Researcher: An arginine in a loop stands out at this site on the cyanophage baseplate Pam3 plug gp18 domain-containing protein. The binder is a nanobody, numbered sequentially along its chain.

Target sequence: MGISTIPLRAIASQSVNVILAGQPCTIDLRQRGGRQYLSLSLNGTPICQGVLLVNRSAIVRAAYTGFIGDIAVIDTQGDDAPEYTGWGTRWFLAFNDAV

Starting nanobody: EVQLQASGGGFVQPGGSLRLSCAASGSLSSIKEVGWFRQAPGKEREFVSAISNSRFMASYYADSVKGRFTISRDNSKNTVYLQMNSLRAEDTATYYCAPDSALGNLDDDGYWGQGTQVTVSS

How do they meet?

Modeller: All structures and binding outcomes here are computed, not measured. That arginine, R9, forms a salt bridge with the nanobody's E33 and packs against its F47 and Y60. The nanobody's S59 and Y61 make backbone hydrogen bonds to N17 and S15 on a target strand, and its K66 pairs with target D28.

Researcher: The first trial changes the nanobody's A to S at position 58, in CDR2, where alanine grazes target N17. What happens?

Modeller: That is expected to hurt, and no reliable pose emerges. A hydroxyl may be poorly suited to this spot. The starting design remains the current lead.

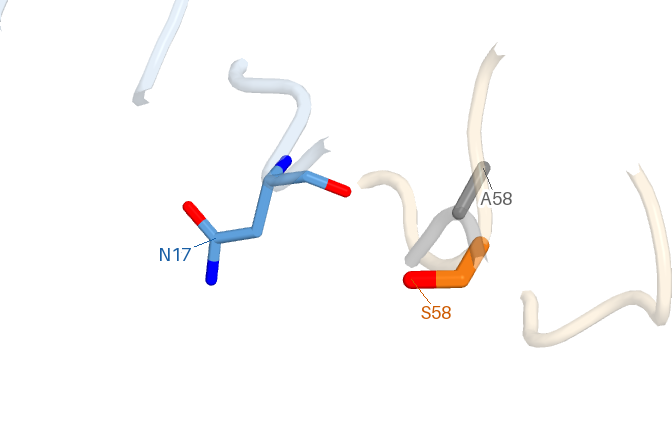
A to S at position 58, overlaid on the earlier pose near N17, with the old side chain gray, the new orange and target residues blue. Dashes in these pictures mark polar contacts in a single prediction; only those that persist from model to model count as bonds in the text.

Researcher: What about F to M at position 56 and M to K at position 57? These CDR2 residues rest on target P7 and I19, respectively.

Modeller: The pair is predicted to stabilize the complex and becomes the current lead. M56 contacts the target's S4, T5, I6, V18 and L20 and adds a backbone hydrogen bond to I19, while K57 still lies against I19. Flexible methionine may settle better along the strand, though this trial cannot separate the substitutions.

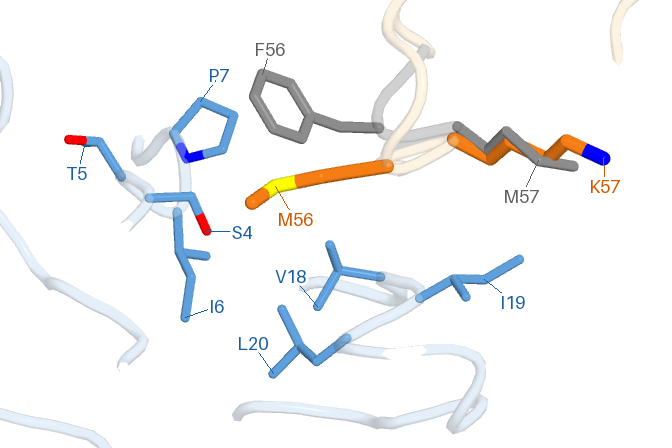
F to M at position 56 and M to K at position 57, with target S4 to P7 and V18 to L20.

Researcher: Next come K to T at position 57 and, in CDR3, D to E at position 100 and L to I at position 103. K57 touches target I19, D100 forms a salt bridge with R9, and L103 leans on R9.

Modeller: This is expected to be a much weaker binder, with no dependable pose. Even the conservative substitutions alter reach or branching beside R9, but none can be singled out.

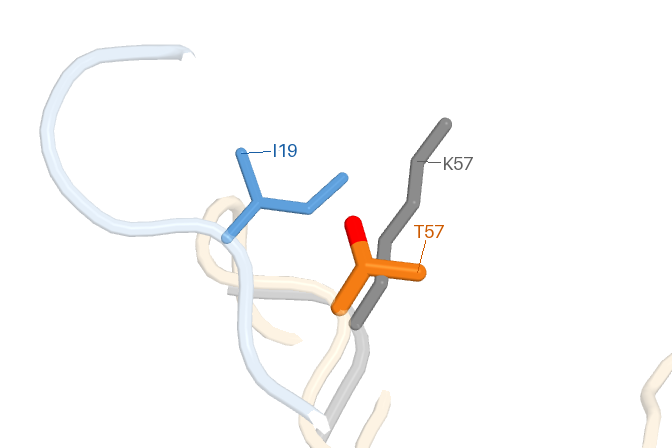
K to T at position 57, with target I19.

Researcher: And S to V at position 59, the CDR2 residue whose backbone bonds to target N17?

Modeller: It is predicted to be tolerated, without displacing the current lead. The bond survives, presumably because it needs no serine hydroxyl, although M56 loses contact with target V18.

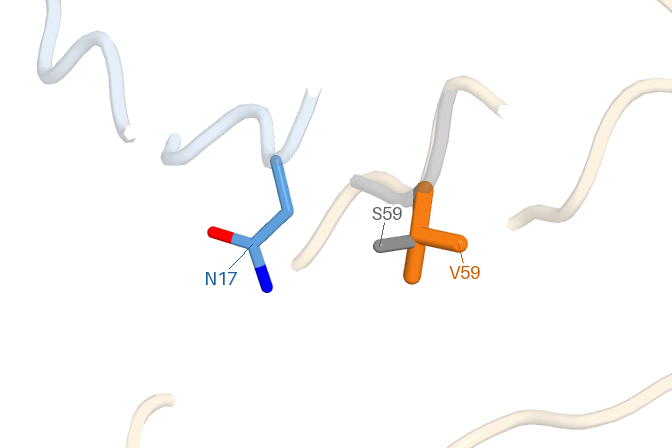
S to V at position 59, with target N17.

Researcher: Consider E to L at position 33, in CDR1, with K to R at position 57 and S to R at position 59. The old residues engage target R9, I19 and N17, respectively.

Modeller: Together they are predicted to be very damaging, and the nanobody finds no clear placement. Leucine cannot form the salt bridge with R9, which may contribute, but either new arginine could also matter.

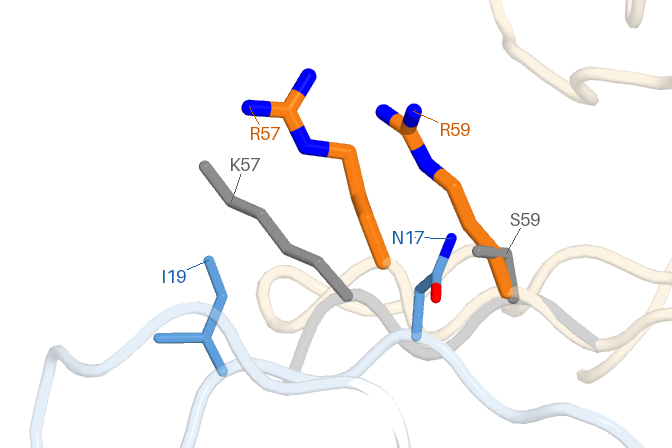
S to R at position 59 and K to R at position 57, overlaid on the earlier pose with target N17 and I19.

Researcher: How about A to G at position 58 and S to K at position 59? In the current lead, A58 sits against target V18 and S59 bonds to N17.

Modeller: The combination is expected to hurt badly, leaving the pose uncertain. Glycine removes a methyl contact and might loosen the paired backbone, though lysine's part is unknown.

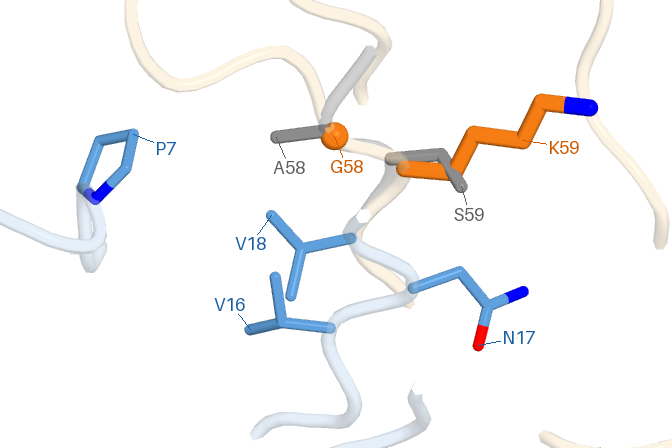
S to K at position 59 and A to G at position 58, overlaid on the earlier pose with target P7 and V16 to V18.

Researcher: Take A to L at position 50, A to G at position 58 and L to D at position 103. A50, in CDR2, brushes target R9, while A58 contacts V18 and L103 contacts R9.

Modeller: These are predicted to destabilize the complex greatly, and no convincing arrangement appears. Crowding near R9 or lost packing on V18 could each be responsible.

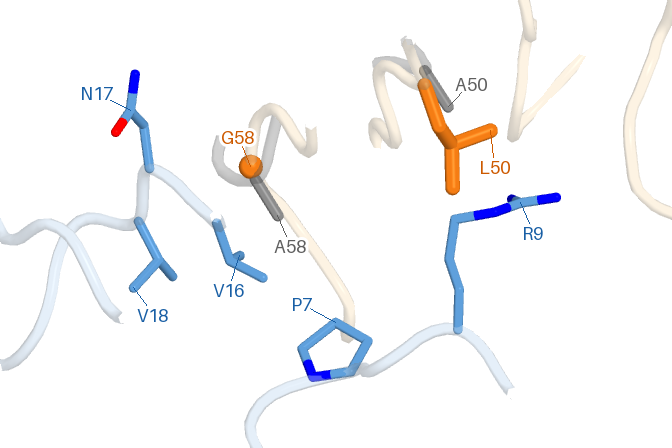
A to G at position 58 and A to L at position 50, overlaid on the earlier pose with target P7, R9 and V16 to V18.

Researcher: What of S to N at position 59, D to E at position 100 and L to F at position 103? S59 bonds to target N17, and the other two meet R9.

Modeller: A far weaker binder is expected, without a trustworthy pose. Two larger side chains might disturb the fit around R9, but no new contacts are available to test that.

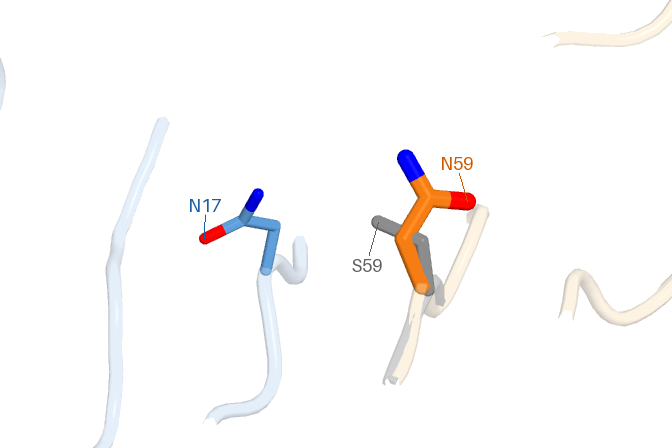
S to N at position 59, with target N17.

Researcher: Now M to G at position 56 and D to A at position 100. M56 lies across target S4 to I6, V18 and L20 and bonds to I19, while D100 pairs with R9.

Modeller: The pair is predicted to be highly damaging, with the binding mode unresolved. It removes both a hydrophobic side chain and a salt bridge, and either loss could matter.

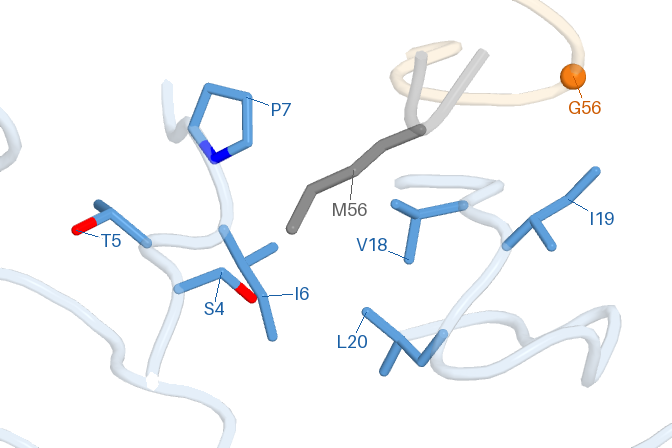
M to G at position 56, overlaid on the earlier pose with target S4 to P7 and V18 to L20.

Researcher: In CDR3, take L to E at position 103, D to K at position 107 and G to R at position 110. Only L103 consistently touches the target, at R9.

Modeller: This set is expected to help, and all three carry forward in the current lead. E103 forms a salt bridge with R9, while K107 and R110 make no lasting contact. Charge pairing is the likeliest explanation, though indirect effects from the other two remain possible.

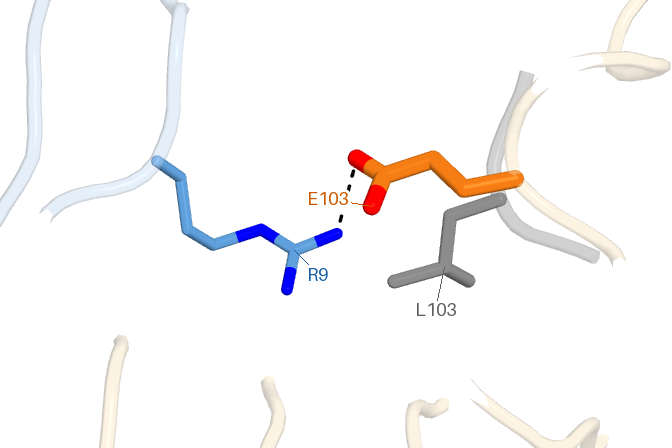
L to E at position 103, with target R9.

Researcher: Then K to G at position 57, A to L at position 58 and S to P at position 59? K57 rests on target I19, A58 skims P7 and V16 to V18, and S59 bonds to N17.

Modeller: They are predicted to destabilize the complex severely, and no pose is well supported. Proline lacks a backbone NH and could disrupt strand pairing, so this says little about leucine or glycine alone.

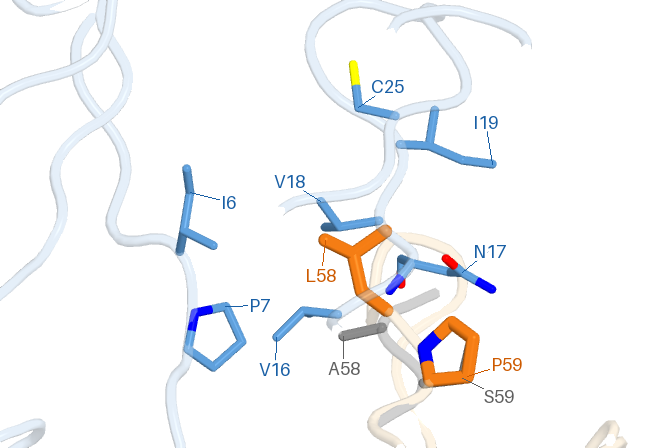
A to L at position 58 and S to P at position 59, overlaid on the earlier pose with target I6, P7, V16 to I19 and C25.

Researcher: What does E to Y at position 103 do, where glutamate pairs with target R9?

Modeller: It is expected to hurt greatly, with no credible pose remaining. Tyrosine gives up the negative charge and adds a ring that may not fit beside the arginine.

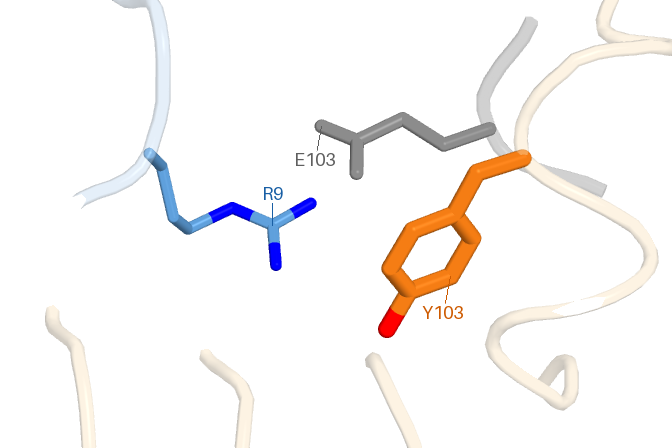
E to Y at position 103, overlaid on the earlier pose with target R9.

Researcher: And A to I at position 58, where alanine lightly touches target P7 and V16 to V18?

Modeller: That is predicted to be highly advantageous and joins the current lead. I58 packs against V18. Isoleucine offers more hydrophobic surface and favors an extended backbone, which could explain why it fares so differently from serine.

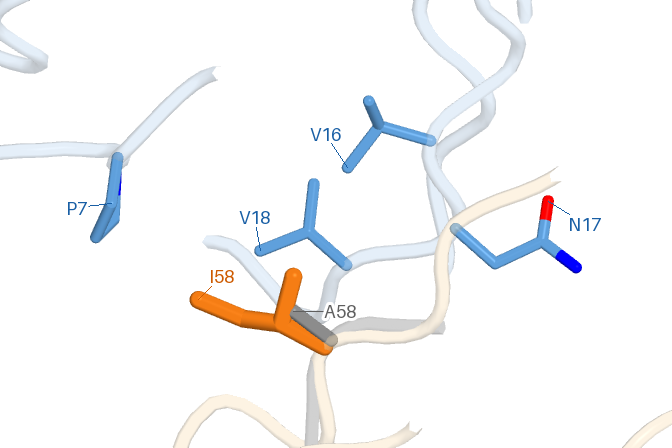
A to I at position 58, with target P7 and V16 to V18.

Researcher: How does A to D at position 50 fare? Alanine is just within reach of target R9.

Modeller: It is predicted to be very damaging, leaving no reliable placement. Despite the nearby arginine, aspartate may be too buried here, or too close to the nanobody's other acids.

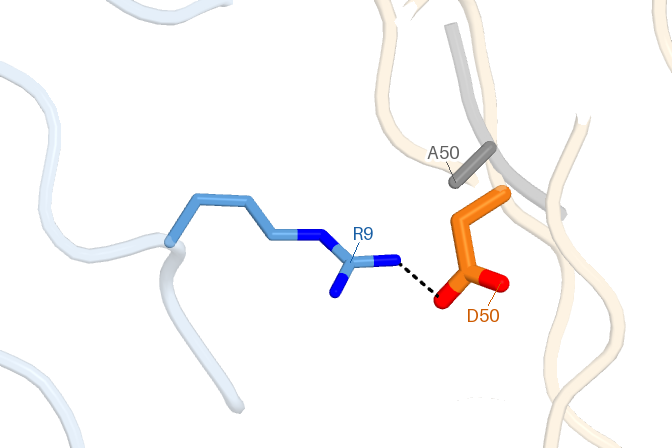
A to D at position 50, with target R9.

Researcher: Take S to T at position 59, with its backbone bond to target N17.

Modeller: The variant is expected to be a weaker binder. Threonine keeps that bond and adds another to N17, so the contacts do not explain the decline. Nor does branching alone, since valine is tolerated in the earlier design.

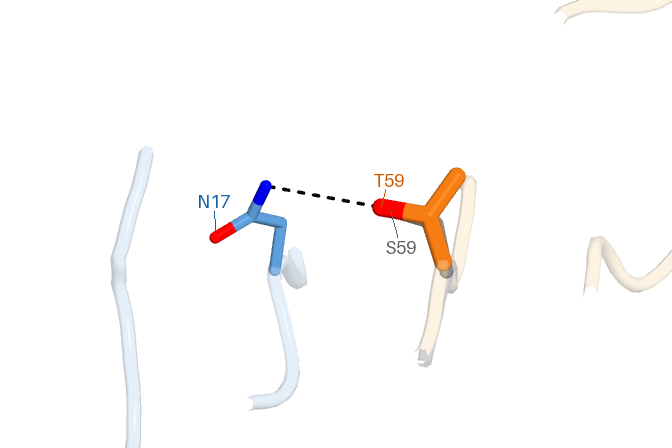
S to T at position 59, with target N17.

Researcher: What about E to D at position 33, which forms a salt bridge with target R9?

Modeller: It is predicted to be tolerated, and the current lead keeps glutamate. The shorter D33 only grazes R9, and E103 may compensate for the lost bridge.

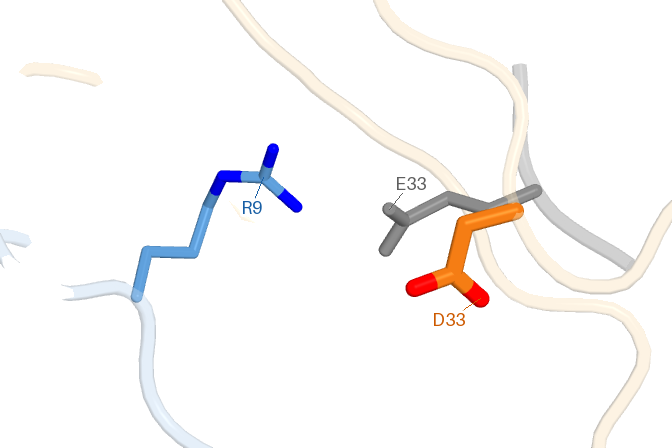
E to D at position 33, with target R9.

Researcher: Now combine E to D at position 33 with K to N at position 32, also in CDR1, and G to D at position 104, in CDR3. Only E33 has a steady target partner, R9.

Modeller: That is expected to hurt considerably. None of the new residues holds a target contact, although the nanobody's K66 gains packing on target D28. Since D33 alone is tolerated, the additions probably matter, perhaps through loop shape or charge.

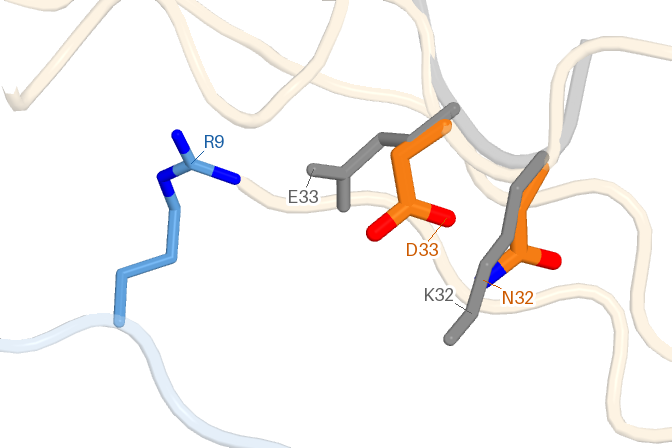
E to D at position 33 and K to N at position 32, with target R9.

Researcher: Consider A to V at position 50, S to T at position 59 and E to R at position 103. A50 brushes target R9, S59 bonds to N17, and E103 pairs with R9.

Modeller: The trio is predicted to destabilize the complex sharply, with no settled pose. R103 would plausibly repel R9, but T59 is already unfavorable alone and valine may contribute.

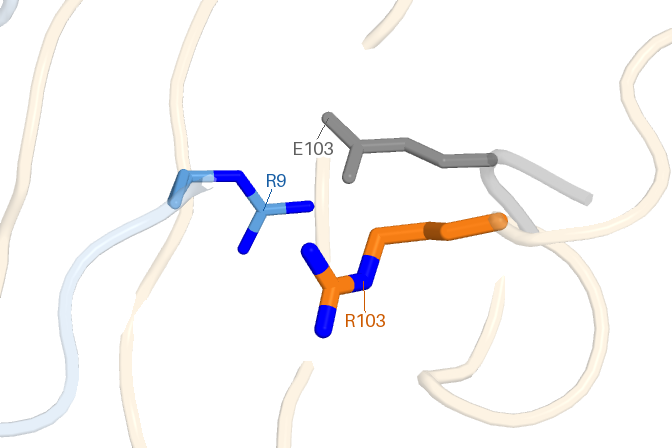
E to R at position 103, overlaid on the earlier pose with target R9.

Researcher: And M to F at position 56? Methionine contacts target V18 and makes a backbone bond to I19.

Modeller: A much weaker binder is expected. F56 retains the bond but loses the V18 packing, suggesting that a rigid ring fits less well. This also supports a role for methionine in the earlier double substitution.

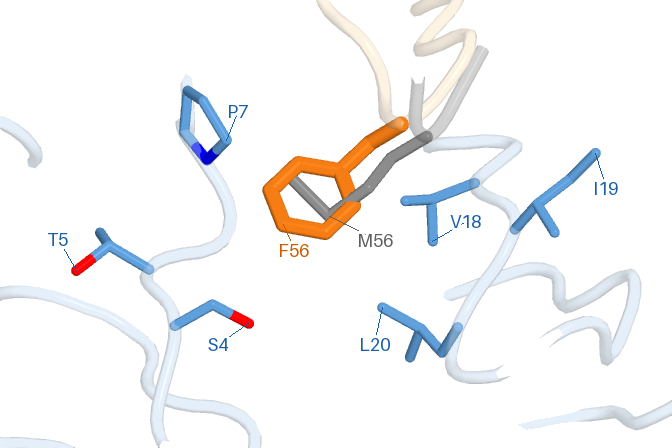
M to F at position 56, with target S4, T5, P7 and V18 to L20.

Researcher: Which design comes out best overall?

Modeller: The one carrying M56, K57, I58, E103, K107 and R110. It is expected to be a far stronger binder than the start, with moderate confidence in its interface.

Final nanobody: EVQLQASGGGFVQPGGSLRLSCAASGSLSSIKEVGWFRQAPGKEREFVSAISNSRMKISYYADSVKGRFTISRDNSKNTVYLQMNSLRAEDTATYYCAPDSAEGNLKDDRYWGQGTQVTVSS

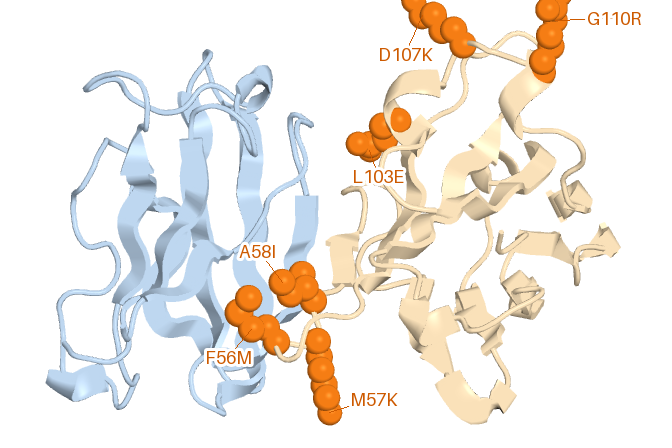
The whole final complex, with the target pale blue, the nanobody pale orange and side chains that differ from the start as orange spheres.

Researcher: What does this target want from a binder?

Modeller: The predictions favor backbone pairing with target S15, N17 and I19, through the nanobody's Y61, S59 and M56. Target V18 suits hydrophobic partners, flexible methionine at 56 and branched isoleucine at 58, while K57 lies on I19. Around target R9, they favor glutamate at 103, either acid at 33 and small alanine at 50. Framework residues F47, Y60, D63 and K66 also contact the target, but no trial tests them.

They disfavor phenylalanine at 56, serine at 58, threonine at 59, aspartate at 50 and tyrosine at 103. Glycine or proline along the paired strand and arginine at 103 also look risky, though those appear only in combinations.